The target is a PemK/MazF family toxin of a type II toxin-antitoxin system, from a candidate division KSB1 bacterium.

Target sequence: MRRGEIVLAVLPFTDLSEQKHRPALIVSSDSRIGDDVLVAFVTSYHGQVVFSTEVLLLDSDADFSQTRLKRSSVIKADKLFTIHKDLILGKIGTLSQHLMQQVDQCLRLALEL

Starting antibody Fv, numbered sequentially along each chain: VH: EVQLVESGGGLVQPGGSLRLSCAASGFTISEYLMSWVRQAPGKGLEWVSVIFLDGETYYADSVKGRFTISRHNSKNTLYLQMNSLRAEDTAVYYCARMKSGGFVWGQGTTVTVSS VL: DIVMTQSPSFLSASVGDRVTITCRASQGLEYDLVAWYQQKPGKAPKLLIYAASELESGVPSRFSGSGSGTEFTLTISSLQPEDFATYYCQQVVNIEHTTFGQGTKLEIK

Predicted starting complex, target first:
Amino acid sequence: MRRGEIVLAVLPFTDLSEQKHRPALIVSSDSRIGDDVLVAFVTSYHGQVVFSTEVLLLDSDADFSQTRLKRSSVIKADKLFTIHKDLILGKIGTLSQHLMQQVDQCLRLALEL
Amino acid sequence: EVQLVESGGGLVQPGGSLRLSCAASGFTISEYLMSWVRQAPGKGLEWVSVIFLDGETYYADSVKGRFTISRHNSKNTLYLQMNSLRAEDTAVYYCARMKSGGFVWGQGTTVTVSS
Amino acid sequence: DIVMTQSPSFLSASVGDRVTITCRASQGLEYDLVAWYQQKPGKAPKLLIYAASELESGVPSRFSGSGSGTEFTLTISSLQPEDFATYYCQQVVNIEHTTFGQGTKLEIK
């Protein structure tokens, strides 16, 4: 599991969804020692307002297919969770370097760095 | 070291009840997804039940309404309460923990349902 | 439920042979989250492969997995005497109703 990978994970919180597992983006450093990873939420895009701390990923974007997400999505760099690696069911896709650079900027903005 | 030790298997008559235990060591069971899987003699693996970190439970259709998965966190022990047992419930029952998209298993305990 | 169907059900091969076991899902899996297990007689199953192609720690590199959608394979590149076992696939996409293949028994000639 590496930074920039999209994984299917069993997350400890639900946002009124009945699903027990959902996509998440690994944002923790690859040099991290231990059994935890830091992930950012990935949610479906339905035309809602996308904030400056979020990255919109349209299913029409050239970079979309390598993510293997099912629909247009929003990467929420301000919704971060630490989860144990054993709660990750597996890698489902990868964010392009281009999109990951956008996520990096959103993370800096969310944390005022 | 991660270890799972099942116990409580035995011979029981149809319609009877039995409770299986799985003692876990090397990890805290409430922090992981835990499951029961069974294997009838000479047959393949059949998923039975799962309990999630938040305590929500799911069951295979073949056992729904008859079996109950639970845990006792201070004892670090997983349970399977089996009621209204049938001959087709005869199997080795394995305790399993989720690990990175697959299960790690105990050695199993044998349940025989016979007149 | 997603039915996982393995083929062949029984396989006989010689030491050094390349062996391939196939697992087919009854519907396309949204994600390629398939695990493979080895089970020897009288023993619990042992995880070999997760997420279709990821090798579990401590598993020999002669084991590999691949596949996507409806079809997944386990390959043993050079069969060894200790590889006599029954092999199972499992879909983990729907973890609240996970299912296993019926098994493939591998015999070494």

All structures and effects on binding described here are computed predictions, and none has been measured.

## VL Glu30 to Asp

VL Glu30, in CDR-L1, rests against target Lys70. What does shortening it to Asp do?

Predicted affinity is essentially unchanged, and the starting design remains the current lead. Asp keeps the contact and forms a salt bridge with Lys70, but the added charge pair brings no evident benefit.

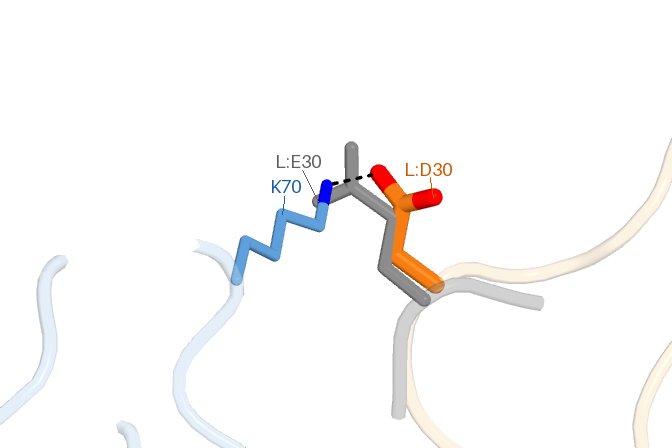
VL Glu30 to Asp beside target Lys70, with the old side chain in gray, the new one in orange and the target in blue. Here and below, any dashes link polar atoms that lie close in one sampled model; some don't hold up in repeat predictions, and the text doesn't count them.

## VH Tyr58 to His

VH Tyr58, in CDR-H2, only grazes target Lys20. Does a mutation to His matter?

The mutant ranks level with the current lead and is set aside. His makes no consistent contact with the target, while VL Ile95 settles against target His21. The original contact was probably too slight to be missed.

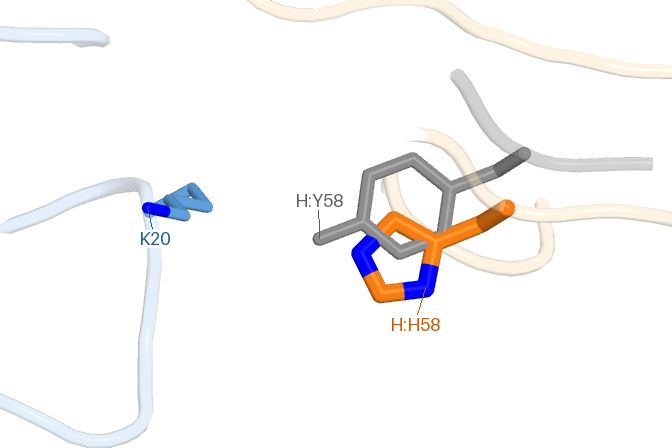
VH Tyr58 to His, shown with target Lys20.

## VL Glu30 to Val

What if VL Glu30, the neighbor of target Lys70, loses its charge and becomes Val?

Predicted affinity holds steady, so Glu stays. Val still touches Lys70, its backbone hydrogen-bonds to target Arg68, and VL Ile95 again meets target His21. With Glu, Asp and Val ranking alike, charge seems to count for little here.

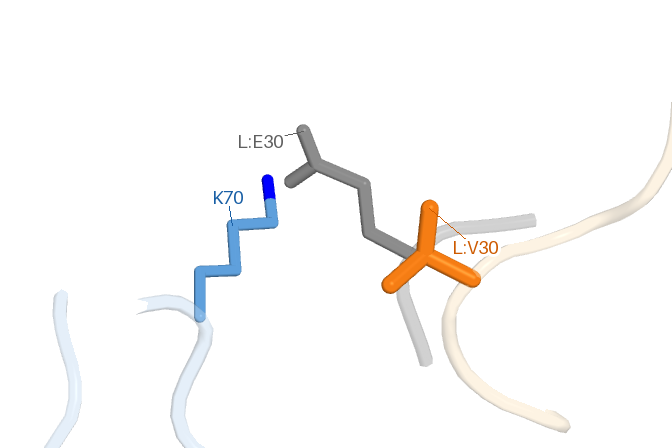
VL Glu30 to Val, shown with target Lys70.

## VL Tyr31 to Asp

VL Tyr31, in CDR-L1, lies against target Leu8, Lys70 and Ile92. Can Asp take its place?

Predicted affinity decreases, and the mutation is dropped. The mutant cannot be placed reliably on the target, so its contacts are unknown. A short, charged side chain is probably a poor partner for the hydrocarbon of Leu8 and Ile92.

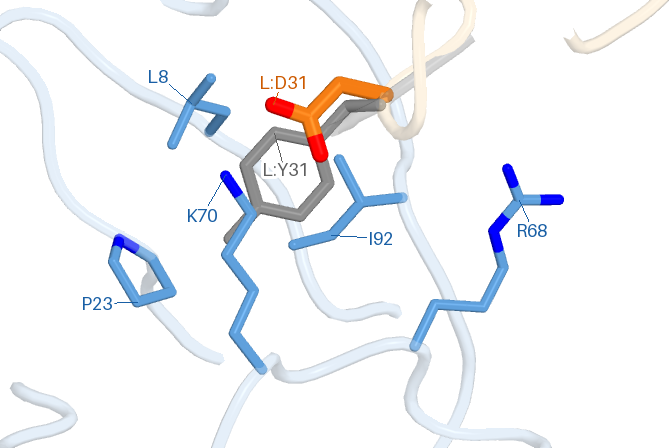
VL Tyr31 to Asp among target Leu8, Pro23, Arg68, Lys70 and Ile92.

## VL Tyr31 to Asn

How does VL Tyr31 to Asn, which is polar but neutral, fare against the same target Leu8, Lys70 and Ile92?

It ranks far lower than the current lead, again without a dependable binding pose. Negative charge alone therefore seems not to explain the Asp result. More likely, both small polar residues fail to cover the nonpolar patch.

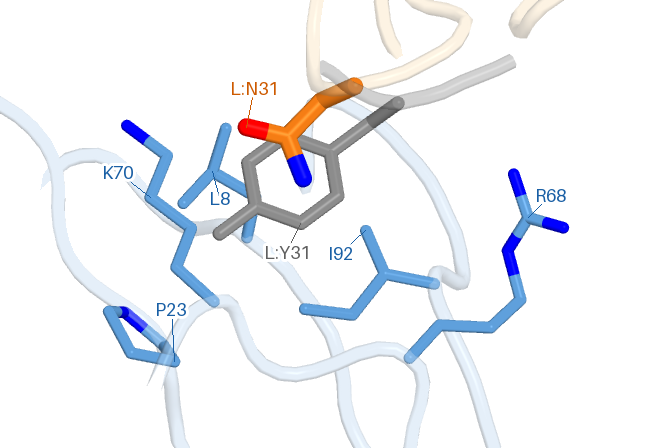
VL Tyr31 to Asn among target Leu8, Pro23, Arg68, Lys70 and Ile92.

## VL Tyr31 to Ile

What happens when VL Tyr31 becomes Ile, offering target Leu8, Lys70 and Ile92 a branched hydrocarbon in place of a ring?

Predicted affinity stays much the same, and Tyr is retained. Ile gives up Lys70 but still contacts Leu8 and Ile92. This suggests that nonpolar cover of those residues matters more than the aromatic ring or its hydroxyl.

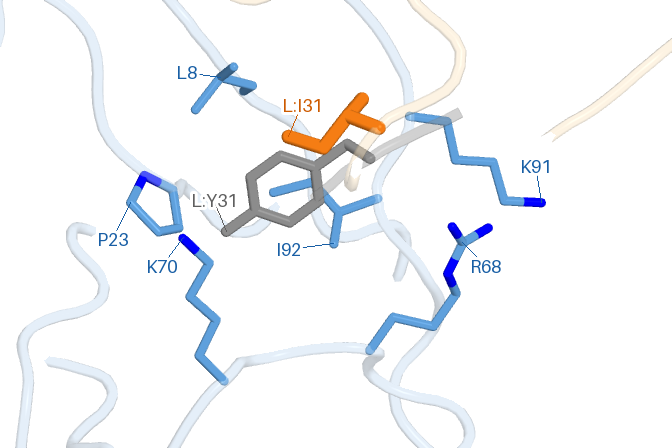
VL Tyr31 to Ile among target Leu8, Pro23, Arg68, Lys70, Lys91 and Ile92.

## VH Gly101 to Thr

VH Gly101, in CDR-H3, forms a main-chain hydrogen bond with the backbone of target Ile88. What is the effect of changing it to Thr?

Predicted affinity decreases sharply, and Gly stays. No trustworthy pose emerges. Where two backbones approach this closely, a side chain may not fit, or the loop may need a conformation that only glycine adopts easily.

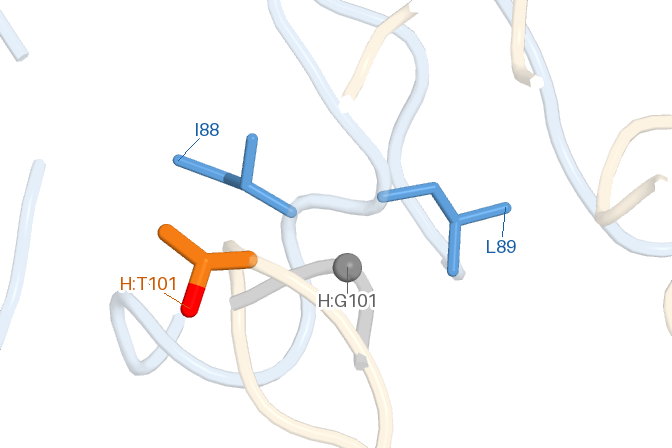
VH Gly101 to Thr, shown with target Ile88 and Leu89.

## VL Glu96 to Lys

VL Glu96, in CDR-L3, brushes target His21. What comes of reversing its charge with Lys?

The mutant ranks higher and becomes the current lead. Lys hydrogen-bonds to the backbone of target Glu18 and lies along target Lys20. Its long chain and terminal amine probably reach a backbone oxygen to which Glu could not donate a hydrogen bond.

Elsewhere, VH Tyr32 gains contact with target Leu87 and VL Ile95 with target His21. VH Gly101 loses its bond to target Ile88, and VL Leu33 leaves target Leu8.

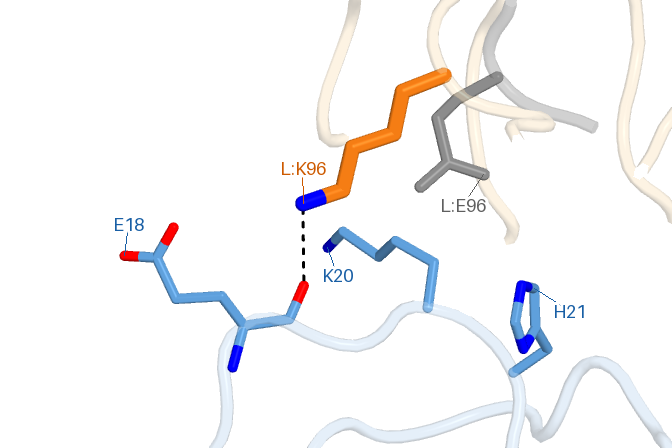
VL Glu96 to Lys near target Glu18, Lys20 and His21.

## VH Asp54 to Leu

VH Asp54, in CDR-H2, makes a salt bridge with target Lys20. How does Leu, similar in shape but uncharged, compare?

It ranks far below the current lead and is discarded. The modelled binding pose becomes uncertain. Leu cannot pair with the lysine's amine, so the lost salt bridge is the likely cause.

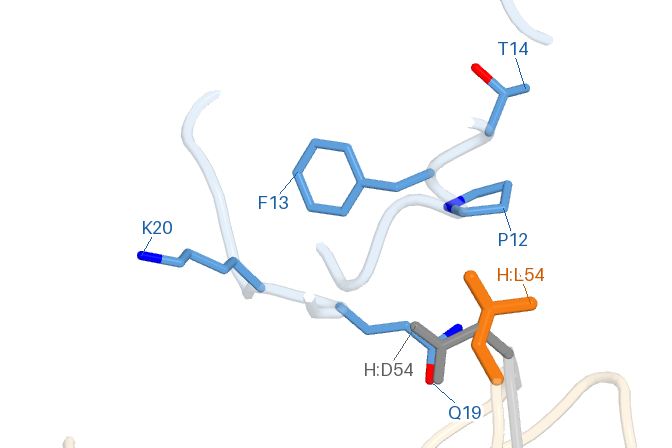
VH Asp54 to Leu near target Pro12, Phe13, Thr14, Gln19 and Lys20.

## VL Ile95 to Ser

In the current lead, VL Ile95 of CDR-L3 touches target His21 and Leu89. What follows from changing it to Ser?

A large decrease in predicted affinity follows, and the mutation is not kept. The antibody has no reliable placement on the target. Ser is probably too small and polar to fill the space beside Leu89.

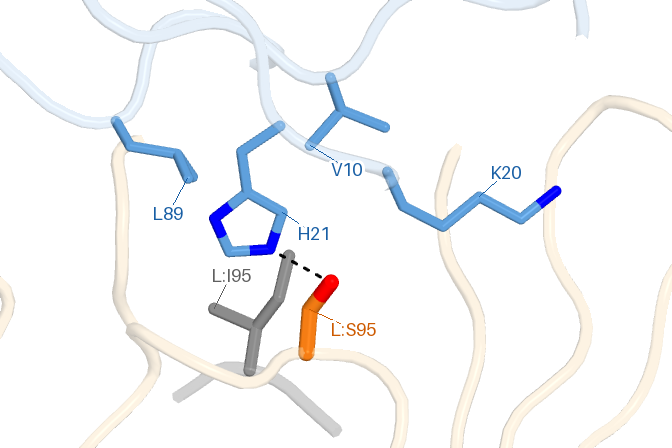
VL Ile95 to Ser among target Val10, Lys20, His21 and Leu89.

## VH Glu56 to Trp

VH Glu56, in CDR-H2, both lies against target Lys20 and forms a salt bridge with it. How does Trp perform here?

The mutant ranks much lower, so Glu stays. Trp still touches Lys20, but the salt bridge is gone, and VH Tyr32 loses target Leu87. Together with the VH Asp54 result, this suggests that Lys20 needs acidic partners and that bulk is no substitute.

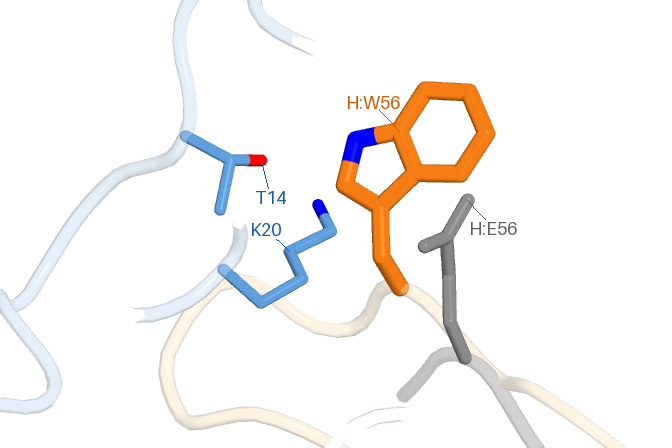
VH Glu56 to Trp, shown with target Thr14 and Lys20.

## VL Ile95 to Leu

Does changing VL Ile95 to its isomer Leu make a difference beside target His21 and Leu89?

Predicted affinity increases, making this mutant the current lead, with VL Lys96 carried along. Leu touches the same target residues, so its contacts alone do not explain the gain, though its shape may fit better.

In CDR-L1, VL Tyr31 trades target Lys70 for target Arg68, lying against it and hydrogen-bonding to its backbone. VL Asp32 loses its salt bridge to Arg68.

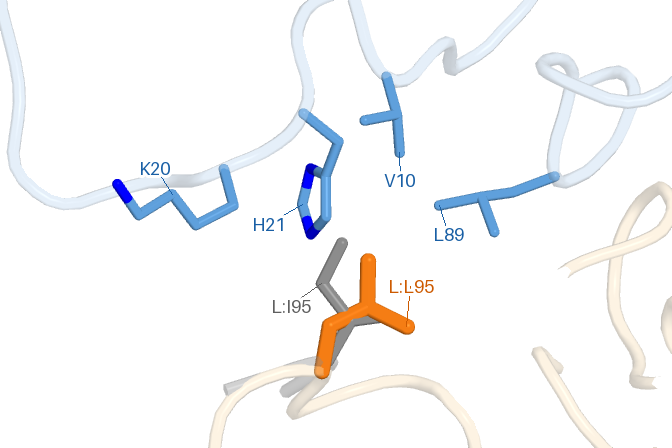
VL Ile95 to Leu among target Val10, Lys20, His21 and Leu89.

## VL Tyr31 to Val with VL Leu33 to Gly

VL Tyr31 now contacts target Leu8, Arg68 and Ile92 and bonds to the Arg68 backbone, while VL Leu33 rests on target Leu89. What happens when Tyr31 becomes Val and Leu33 becomes Gly?

The pair ranks far lower and is dropped. Val touches Leu8, Leu89 and Ile92 but loses Arg68, and Gly scarcely reaches Leu89. Contacts shift elsewhere too, including a new hydrogen bond from VH Ser100 to the backbone of target Ile88. Reduced nonpolar bulk is a plausible cause, but the effects of the two mutations cannot be separated.

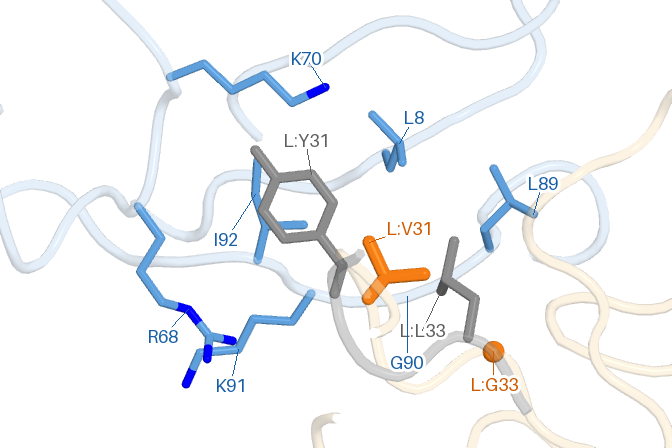
VL Tyr31 to Val and VL Leu33 to Gly among target Leu8, Arg68, Lys70, Leu89, Gly90, Lys91 and Ile92.

## VH Leu53 to Glu

VH Leu53, in CDR-H2, sits against target Pro12. What does Glu do in its place?

Predicted affinity decreases steeply, and Leu is retained. Glu only skims target Val10, Leu11 and Pro12. VH Tyr58 also loses contact with target Lys20, while VL Tyr31 regains target Lys70. The nonpolar stretch around Pro12 probably offers a carboxylate nothing to replace the water it would shed.

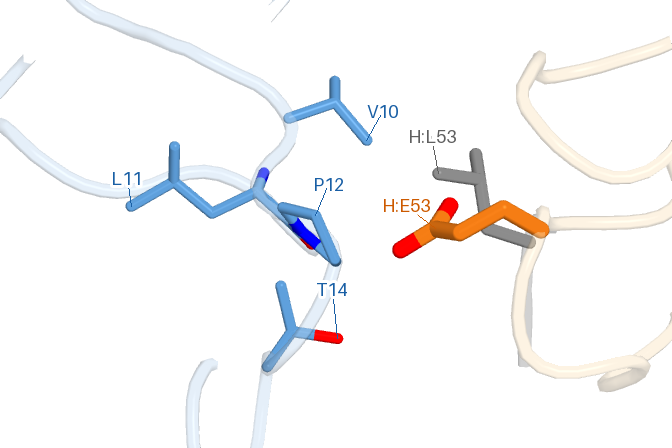
VH Leu53 to Glu near target Val10, Leu11, Pro12 and Thr14.

## VH Gly101 to Leu

In the current lead, VH Gly101 lightly touches target Ile88 and Leu89. How does Leu fare next to these nonpolar neighbors?

The mutant ranks far lower, with no convincing pose, and is set aside. Polar Thr and nonpolar Leu both do badly here, which points to limited space or backbone geometry as the problem.

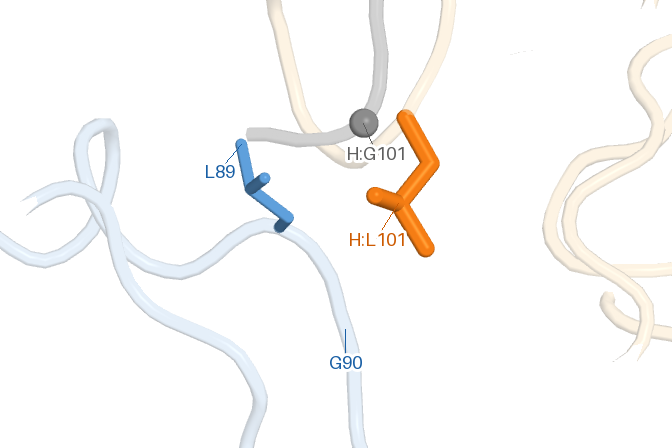
VH Gly101 to Leu, shown with target Leu89 and Gly90.

## VH Leu53 to Glu with VL Val93 to Leu

VH Leu53 contacts target Pro12, and VL Val93, in CDR-L3, grazes target His21. What results from changing the first to Glu and the second to Leu?

Predicted affinity decreases greatly, and neither mutation is kept. Glu again makes only glancing contact with target Val10, Leu11 and Pro12, while the backbone of VL Leu93 hydrogen-bonds to His21. VL Tyr31 shifts from target Arg68 to Lys70, and VL Leu95 loses target Leu89. The Glu mutation alone caused a large drop, so it could account for this one, leaving the effect of Leu93 unclear.

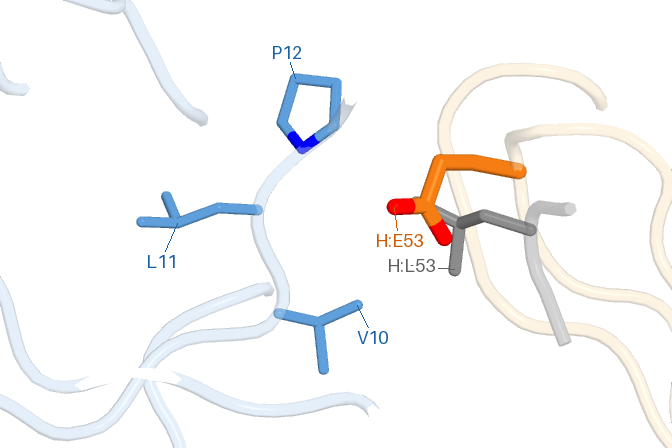
VH Leu53 to Glu near target Val10, Leu11 and Pro12.

## VH Tyr32 to Phe with VH Ser100 to Thr

VH Tyr32, in CDR-H1, touches target Leu87, and VH Ser100, in CDR-H3, shares a backbone hydrogen bond with target Asp86. What if Tyr32 becomes Phe and Ser100 becomes Thr?

This mutant ranks higher and takes over as the current lead. Phe lies against target His84 and Asp86. Thr touches target Met1, hydrogen-bonds to the backbone of target Lys85, and bonds to Asp86 through both main chain and side chain. VH Gly101 also recovers its backbone bond to target Ile88. The richer hydrogen bonding may explain the gain, but neither mutation is tested alone.

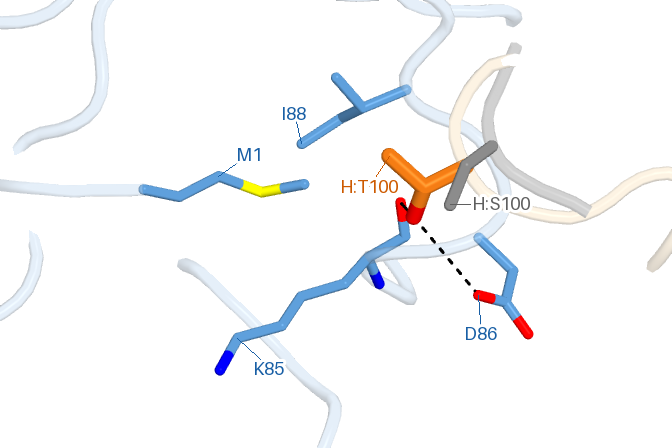
VH Ser100 to Thr among target Met1, Lys85, Asp86 and Ile88.

## VL Tyr31 to Arg

VL Tyr31 still contacts target Leu8, Arg68 and Ile92 and bonds to the Arg68 backbone. How does Arg compare?

It ranks far below the current lead, so Tyr stays. Arg keeps Leu8, Ile92 and the hydrogen bond, but brings its positive charge close to Arg68, and repulsion is the likely cost. In CDR-H3, VH Thr100 loses target Met1 and VH Gly101 loses its bond to target Ile88.

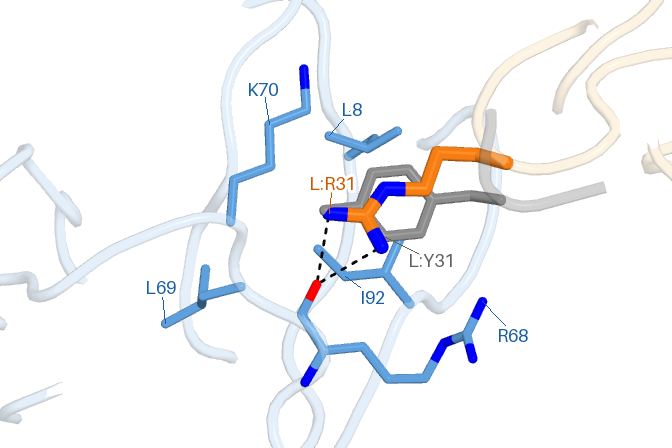
VL Tyr31 to Arg among target Leu8, Arg68, Leu69, Lys70 and Ile92.

## What this target wants from a binder

The best design carries VH Tyr32 to Phe, VH Ser100 to Thr, VL Ile95 to Leu and VL Glu96 to Lys. It ranks far higher than the starting design, and its interface is predicted with confidence.

Final sequence: VH: EVQLVESGGGLVQPGGSLRLSCAASGFTISEFLMSWVRQAPGKGLEWVSVIFLDGETYYADSVKGRFTISRHNSKNTLYLQMNSLRAEDTAVYYCARMKTGGFVWGQGTTVTVSS VL: DIVMTQSPSFLSASVGDRVTITCRASQGLEYDLVAWYQQKPGKAPKLLIYAASELESGVPSRFSGSGSGTEFTLTISSLQPEDFATYYCQQVVNLKHTTFGQGTKLEIK

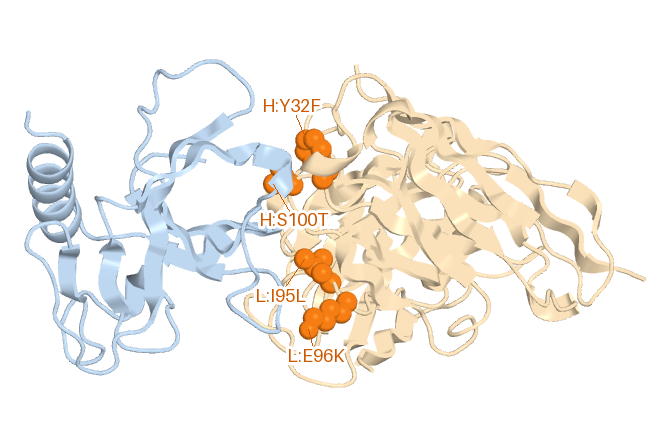
The final complex, with the target in pale blue, the antibody in pale orange and the side chains that differ from the start as orange spheres.

The predictions favor acidic residues at VH 54 and 56 around target Lys20, and Lys at VL 96 to reach the backbone of target Glu18. They also favor nonpolar cover: Leu at VH 53 against target Pro12 and Leu87, Leu at VL 95 against target Leu89, and Tyr or Ile at VL 31 over target Leu8 and Ile92.

Around target Asp86, they favor VH Phe32 and Thr100 as a pair, with Gly at VH 101 beside the backbone of target Ile88. VH Arg97 forms a salt bridge with Asp86 and VH Met98 contacts target Val10, Leu87 and Leu89, though neither position was varied. VL 30 and VH 58 tolerate the substitutions tried.

The predictions argue against a side chain at VH 101, small polar or charged residues at VL 31, Ser at VL 95, an acid at VH 53, and exchanging either acidic partner of target Lys20 for a hydrophobic one.